# Mutating a nanobody against a Rhizobium phage tail assembly protein

The target was a phage tail assembly protein from Rhizobium sp. Root149.

Target sequence: MMMVTVTLKKPVEHDGGKLTELHFNREAEVGDMILASRFSTNEEKTAVMLAALSDTPLPLFKKIKLPDFNRILDQTKHLLSDLEGNE

Starting nanobody, numbered sequentially rather than by an antibody scheme: QVQLVESGGGLVQAGGSLRLSCAASGFTADIRRMHWYRQAPGKEREWVAAINARNGDAHYADSVKGRFTISRDNAKNTVYLQMNSLKPEDTAVYYCNVSAREPDGLIDSYWGQGTQVTVSS

Predicted starting complex, target first:
């Protein structure tokens, strides 16, 4: 099992504190995919899965800036089940 | 009703030790991660340490590595912060934060009220 830590270049506000890094300590499971299926776009499904894997509230995860999100994707792709529809 | 109660703060001389506790109660949700944050006077609240409640993986801010140890007792839903070799710059209000998975599968987070740690030189 591989742990991934991603430090945000632009921290996001979290109820008086700042979210400065995310820790991914597990692979995605079928339950995460089922949760993500409640959302309509592939981008949103991916964000929901990554928020769950990092145990981060989704509204907070949605505040992450896109360059930081792209780095998260790049470093965590091995933890996600391959979602249908990818090439 | 969800409650997080921190305890164990106090006044200590530089080089001393303190052990903080945060007892979580009222959670029907699955506790996933437990964190310590701190806020020094005039500064923003900063992350200190985190522990994964399921597998025990711990992470620390660089400023406390080697001096602070986070641990948990899942049977009591309690997280601890052992603080050794304390420095005046560790003076802050220390806050507990808990991430929990709600029945719908989404994560919520919760804050405690804080406990004061004062390190005198």
């Amino acid at each position: 099992m591989m742990m991934v830590t991603v430090t945000l270049k632009k921290p996001v506000e979290h109820d008086g504190g700042k979210l400065t890094e995310l820790h991914f300590n597990r692979e995605a499971e079928v339950g995460d995919m089922i949760l993500a299926s409640r959302f309509s776009t592939n981008e949103e499904k991916t964000a929901v899965m990554l928020a769950a894997l990092s145990d981060t509230p989704l509204p907070l995860f949605k505040k992450i800036k896109l360059p930081d999100f792209n780095r998260i994707l790049d470093q965590t792709k091995h933890l996600l089940s391959d979602l249908e529809g990818n090439e | 009703q969800v409650q997080l109660v921190e305890s164990g703060g106090g006044l200590v001389q530089a080089g001393g030790s303190l052990r903080l506790s945060c007892a979580a109660s009222g959670f029907t949700a699955d506790i996933r991660r437990m964190h310590w944050y701190r806020q020094a006077p005039g500064k923003e609240r900063e992350w200190v340490a985190a522990i994964n409640a399921r597998n025990g993986d711990a992470h620390y801010a660089d400023s406390v590595k080697g001096r602070f140890t986070i641990s948990r007792d899942n049977a009591k839903n309690t997280v601890y912060l052992q603080m050794n070799s304390l420095k005046p710059e560790d003076t802050a209000v220390y806050y507990c934060n808990v991430s929990a998975r709600e029945p719908d599968g989404l994560i919520d987070s919760y804050w405690g009220q804080g406990t004061q740690v004062t390190v005198s030189s």

Nothing was measured in the lab: every structure was predicted, and each effect was judged from the computed interface.

## Mutant 1: R32L, S99Q, L106F

This combination was predicted to be strongly deleterious, so the starting design remained the parent. In that design, binder R32 in CDR1 formed a salt bridge with target D55. In CDR3, S99 hydrogen-bonded to the backbone of the same aspartate, and L106 rested on target L35. The mutant could not be placed reliably on the target. Losing the salt bridge was a plausible cause, although the three effects could not be separated.

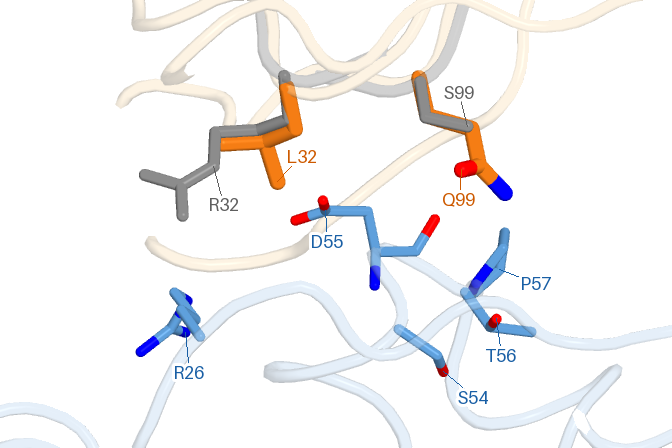
R32L and S99Q overlaid on the parent's pose near target R26, D55 and P57, with old side chains gray, new ones orange and target residues blue. Only one of the repeated predictions is pictured each time, with dashes for its possible hydrogen bonds; only those that persist from model to model count as bonds in the text.

## Mutant 2: R33G, N52H, N55G

Predicted affinity was far lower, and the parent was kept. Binder R33 had formed a salt bridge with target D55 and hydrogen bonds to target N25 and the backbones of H23 and L53. Binder N52 and N55 had only grazed the surface. No dependable complex emerged, probably because glycine has none of arginine's reach, charge or side-chain hydrogen-bond donors, though the other mutations may have contributed.

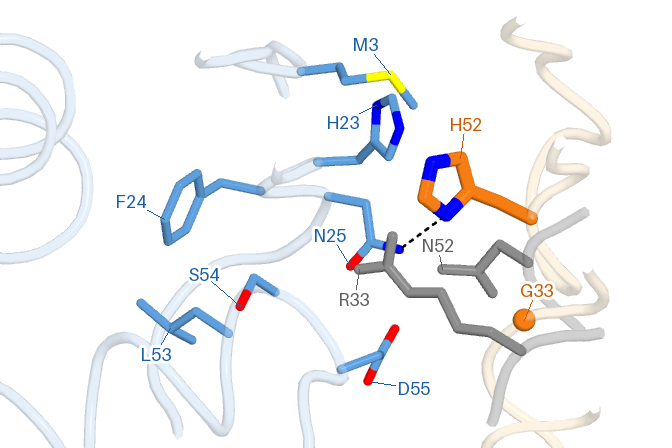
R33G and N52H beside target H23, N25, L53 and D55.

## Mutant 3: N52S, D57F, S109L

The calculation favored this mutant, which became the parent. At binder position 57 in CDR2, a hydrogen bond to target N25 gave way to a ring lying against M3 and N25. Binder position 109 traded a hydrogen bond to target H14 for packing against P57, while the new S52 only brushed target N25. Added nonpolar contact may have helped, but no mutation was tested alone.

Nearby, binder R54 gained a salt bridge to target E29 while approaching R26, and binder N55 gained a hydrogen bond to the target N25 backbone. Binder R33 lost its bond to that asparagine.

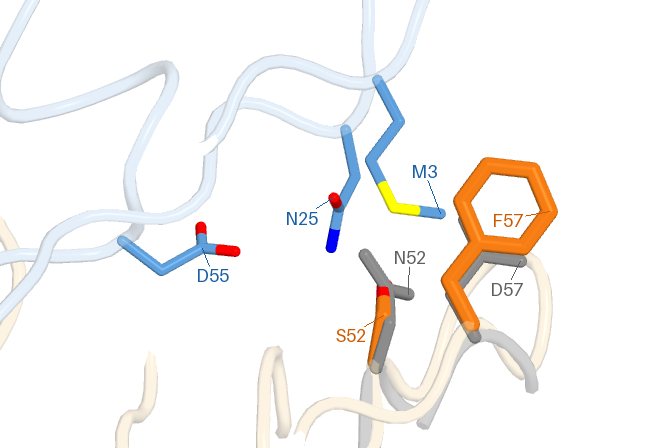
D57F and N52S with target M3, N25 and D55.

## Mutant 4: R32D, H59F, D104V

These mutations produced a large predicted loss and were dropped. In the parent, binder H59 lay against target M3 and H23 and hydrogen-bonded to N25, while binder D104 bonded through its backbone to target R38. The mutant's placement was uncertain, but chemistry suggested two problems: phenylalanine cannot make histidine's hydrogen bond, and R32D would put a negative charge beside target D55.

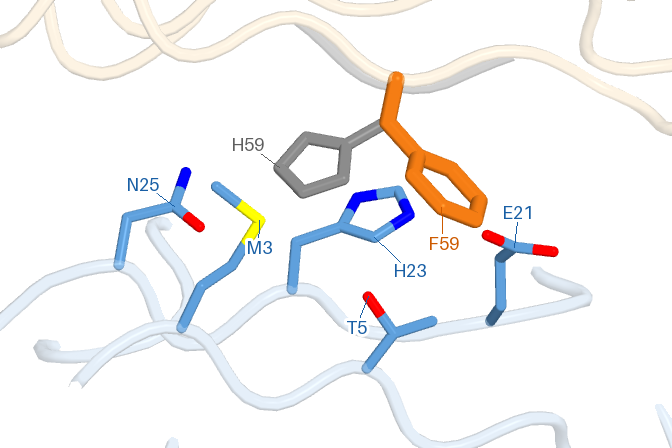
H59F superimposed on the parent's pose, near target M3, H23 and N25.

## Mutant 5: I107N

This single mutation was strongly disfavored by the calculation, and the parent stood. Binder I107 in CDR3 had nestled against target D55, T56 and P57, and with asparagine there was no convincing binding mode. The two side chains are similar in size, so the site probably depended on isoleucine's branched, nonpolar surface. Burying an amide is costly unless it finds hydrogen-bond partners.

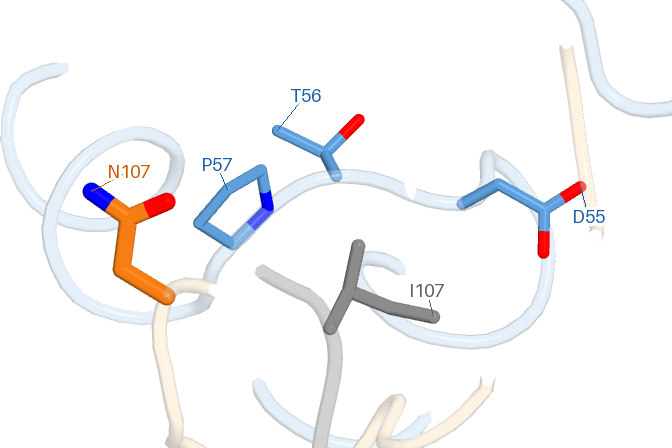
I107N laid over the parent's pose, with target D55, T56 and P57.

## Mutant 6: A58T

A58T was predicted to be neutral and was not carried forward. Neither alanine nor threonine at this CDR2 position made lasting contact with the target. A hydrogen bond appeared between binder S52 and target N25, but brought no evident advantage.

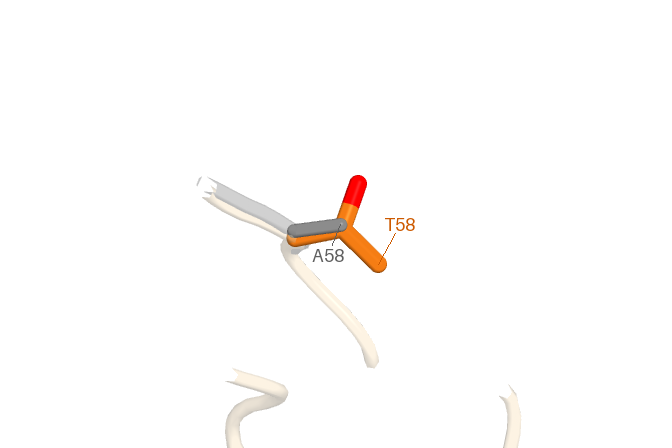
A58T, with no target residue near enough to be drawn.

## Mutant 7: F57D, S99A, L109D

The predicted effect was negative, so the parent was retained. Binder D57 still touched target M3 but no longer packed against N25, and S99A removed the hydrogen bond to the target D55 backbone. Binder D109 stayed against target P57, plausibly a poor match between a charge and a nonpolar ring. Binder R33 also lost its packing against target H23 and S54 and its bond to L53. A new salt bridge from binder R101 to target D32 did not make up the difference.

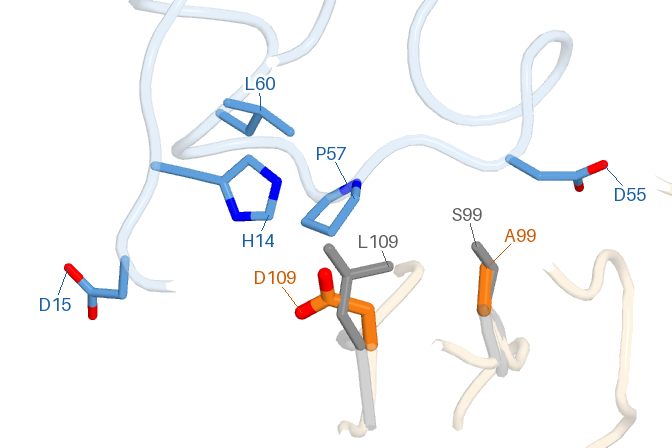
L109D and S99A near target H14, D55 and P57.

## Mutant 8: R54E, S99A, E102N

Predicted affinity was higher, and all three mutations passed into the parent. The contacts did not readily explain why. R54E removed a positive charge near target R26, but replaced a salt bridge to target E29 with a pairing of like charges. S99A gave up its hydrogen bond to target D55, and binder position 102 had no stable contact before or after. Binder S52 gained a bond to target N25, while binder R33 lost contact with target L53 and S54.

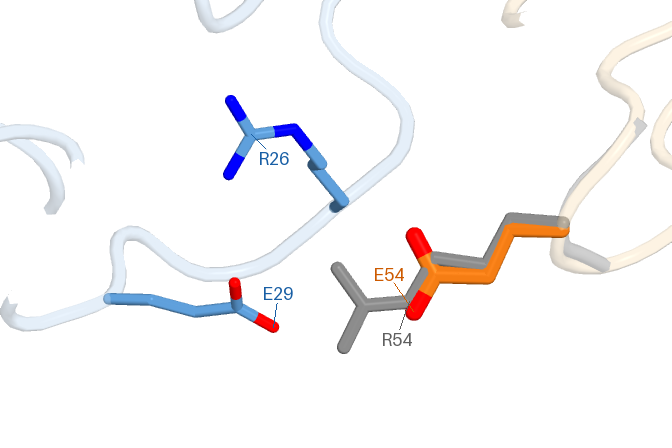
R54E with target R26 and E29.

## Mutant 9: R33L, A99L, I107H

A steep predicted loss left the parent unchanged. Binder R33 had held target H23 and D55, A99 had skimmed that aspartate, and I107 had covered target D55 through P57. The model found no trustworthy arrangement for the mutant. Removing a salt bridge and putting a polar ring at position 107 were both likely liabilities, and the larger L99 might have added crowding.

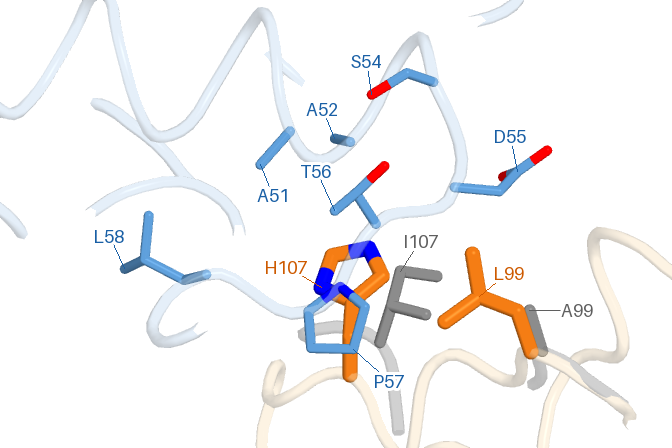
I107H and A99L placed on the parent's pose, near target D55, T56 and P57.

## Mutant 10: A29G

This mutation was predicted to be beneficial, and the mutant became the parent. Binder position 29 in CDR1 made no persistent target contact as either residue, but binder R33 regained its packing against target S54. Glycine permits backbone angles that alanine disfavors, so it may have helped indirectly by letting the loop settle.

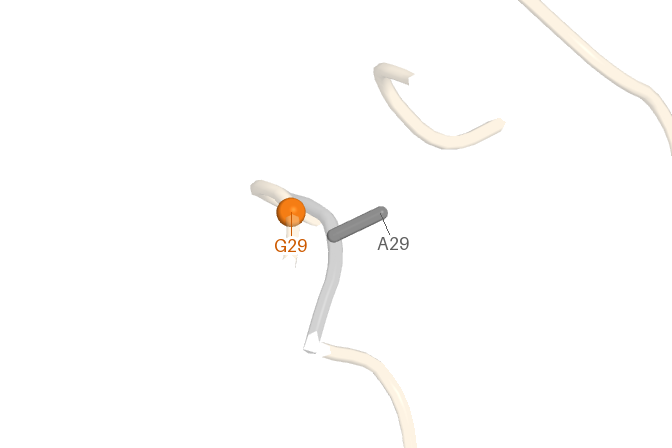
A29G, with no target residue within drawing distance.

## Mutant 11: R32E, R33I, E54D

The calculation heavily disfavored this set, and it was discarded. Both binder arginines had formed salt bridges with target D55, whereas E54D merely shortened an acidic side chain near target E29. New contacts could not be assigned with confidence. The likeliest explanation was that target D55 lost both positive partners and faced a glutamate instead.

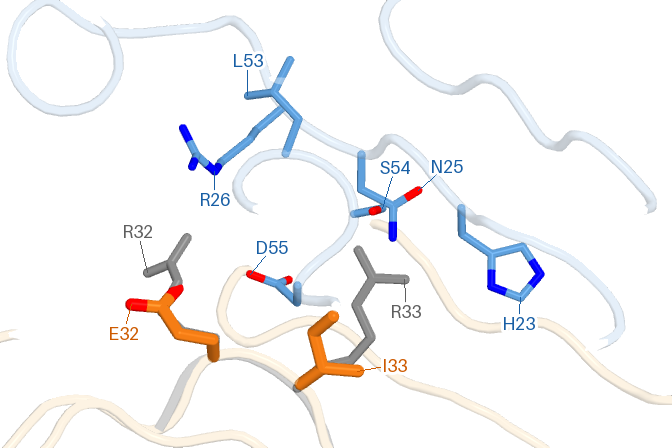
R33I and R32E overlaid on the parent's pose, beside target H23, R26 and D55.

## Mutant 12: R32Y

With R32Y alone, predicted affinity fell sharply, so arginine stayed. Binder R32 had packed against target D55 and paired with its charge, despite lying near the positive target R26. Tyrosine offers bulk and a hydroxyl but no charge, and it yielded no reliable complex. This isolated position 32 as important and suggested that attraction to the aspartate outweighed the nearby repulsion.

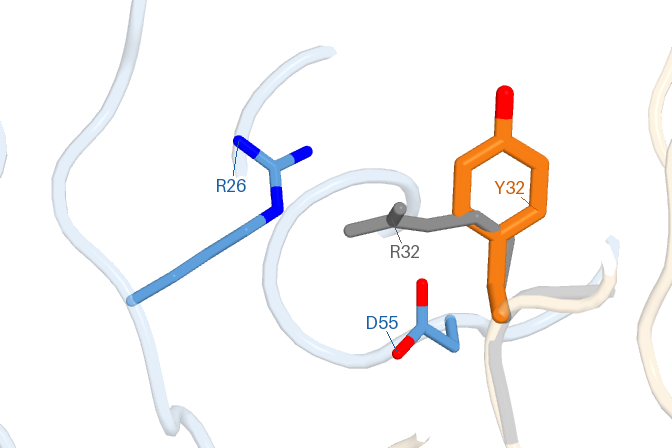
R32Y superimposed on the parent's pose, with target R26 and D55.

## Mutant 13: F57Y

Predicted affinity was essentially unchanged, and the parent kept F57. Tyrosine lay against target M3 and N25 just as phenylalanine had. Its extra hydroxyl made no new interaction and appeared simply to be tolerated.

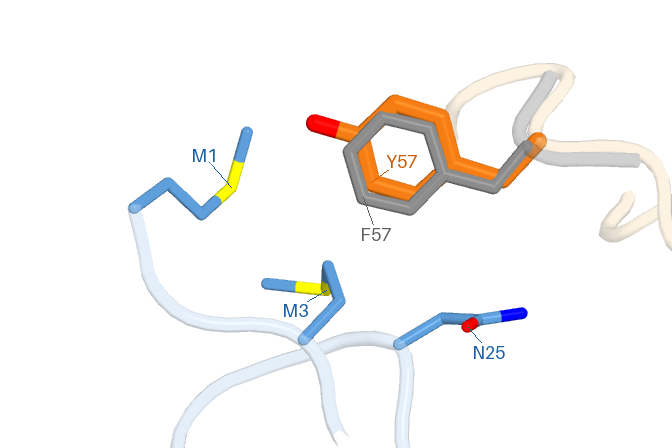
F57Y beside target M1, M3 and N25.

## Mutant 14: R32N, R33N, S52E

The predicted effect was strongly negative, and none of these mutations was kept. The parent's two arginines had paired with target D55, and its S52 had hydrogen-bonded to target N25. The mutant had no well-defined position on the target. Asparagine is polar but short and uncharged, so it presumably could not stand in for either arginine. Glutamate may also have been too large for the serine's place.

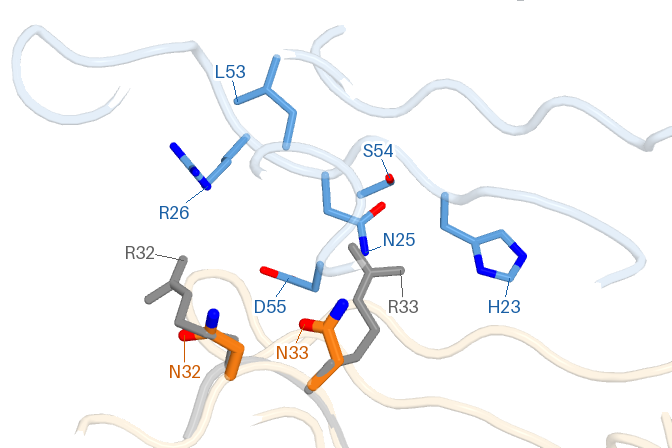
R33N and R32N laid over the parent's pose, near target H23, N25 and D55.

## Mutant 15: N55G, D104S, L109A

Together these were predicted to be highly deleterious, and the parent was retained. Binder N55 had bonded to the target N25 backbone, the backbone of binder D104 to target R38, and binder L109 had leaned on target P57. No credible pose remained, even with R32, R33 and I107 intact. Trimming several supporting side chains may have cost too much contact or altered the loops, but the responsible mutation was not identified.

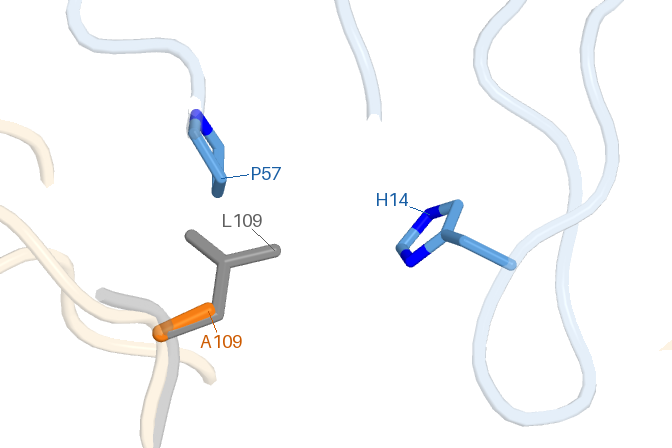
L109A placed on the parent's pose, with target H14 and P57.

## Mutant 16: F57D

Restoring the starting aspartate was predicted to be neutral, and F57 stayed in the parent. Ring packing against target M3 and N25 was exchanged for a hydrogen bond to N25. The neighbors adjusted: binder R33 bonded to target N25 but lost packing against H23 and S54, binder S52 went from bonding to packing with target N25, and binder E54 met target R26.

This tolerance hinted that mutant 3 owed its predicted gain to more than D57F. Since S99A had also appeared in a favored mutant, L109D became the leading suspect in mutant 7, although the backgrounds differed.

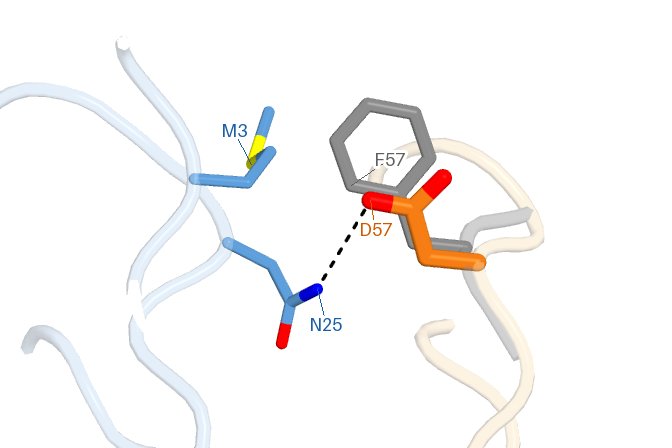
F57D with target M3 and N25.

## Mutant 17: R33I, E54G, L106D

This mutant showed a large predicted loss and was set aside. Binder R33 had engaged target H23, S54 and D55, binder E54 had sat near target E29, and binder L106 had touched target L35. The modelled complex was too uncertain to read. Losing R33 fitted the earlier pattern, and an aspartate facing the nonpolar target L35 may have added a penalty.

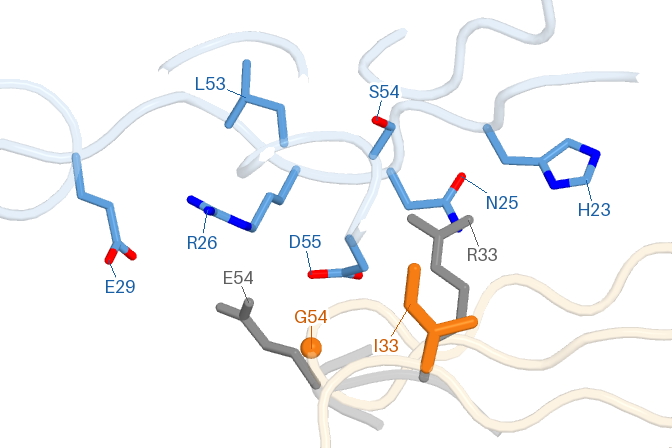
R33I and E54G overlaid on the parent's pose, near target H23, E29 and D55.

## What the predictions favor against this target

The best design was mutant 10, which carried A29G, N52S, R54E, D57F, S99A, E102N and S109L. Its interface was modelled with confidence, and its predicted affinity was far higher than that of the starting nanobody.

Final sequence: QVQLVESGGGLVQAGGSLRLSCAASGFTGDIRRMHWYRQAPGKEREWVAAISAENGFAHYADSVKGRFTISRDNAKNTVYLQMNSLKPEDTAVYYCNVAARNPDGLIDLYWGQGTQVTVSS

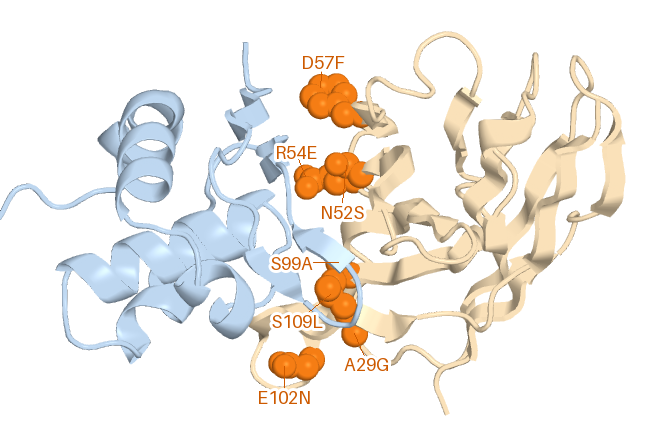
The final complex, with the target pale blue, the binder pale orange and side chains that differ from the start as orange spheres.

The predictions favored arginines at binder positions 32 and 33 around target D55, with the nonpolar I107 against target D55 through P57. Single mutations supported R32 and I107. R33 was only replaced alongside other residues, but always with a large predicted loss.

Around this core, the favored binder placed leucines 106 and 109 on target L35 and P57, and offered target N25 hydrogen bonds from the polar S52, N55 and H59. Its framework residues W47 and W111, never varied, rested on target H23 and H14 respectively. Binder position 57 accepted phenylalanine, tyrosine or aspartate, a small alanine sufficed at 99, and glycine was preferred at 29.

The changes to avoid, by these predictions, were removing or reversing either CDR1 arginine's charge and making position 107 polar. Less certainly, they also argued against acidic residues at 106 or 109 and against shortening several supporting side chains at once.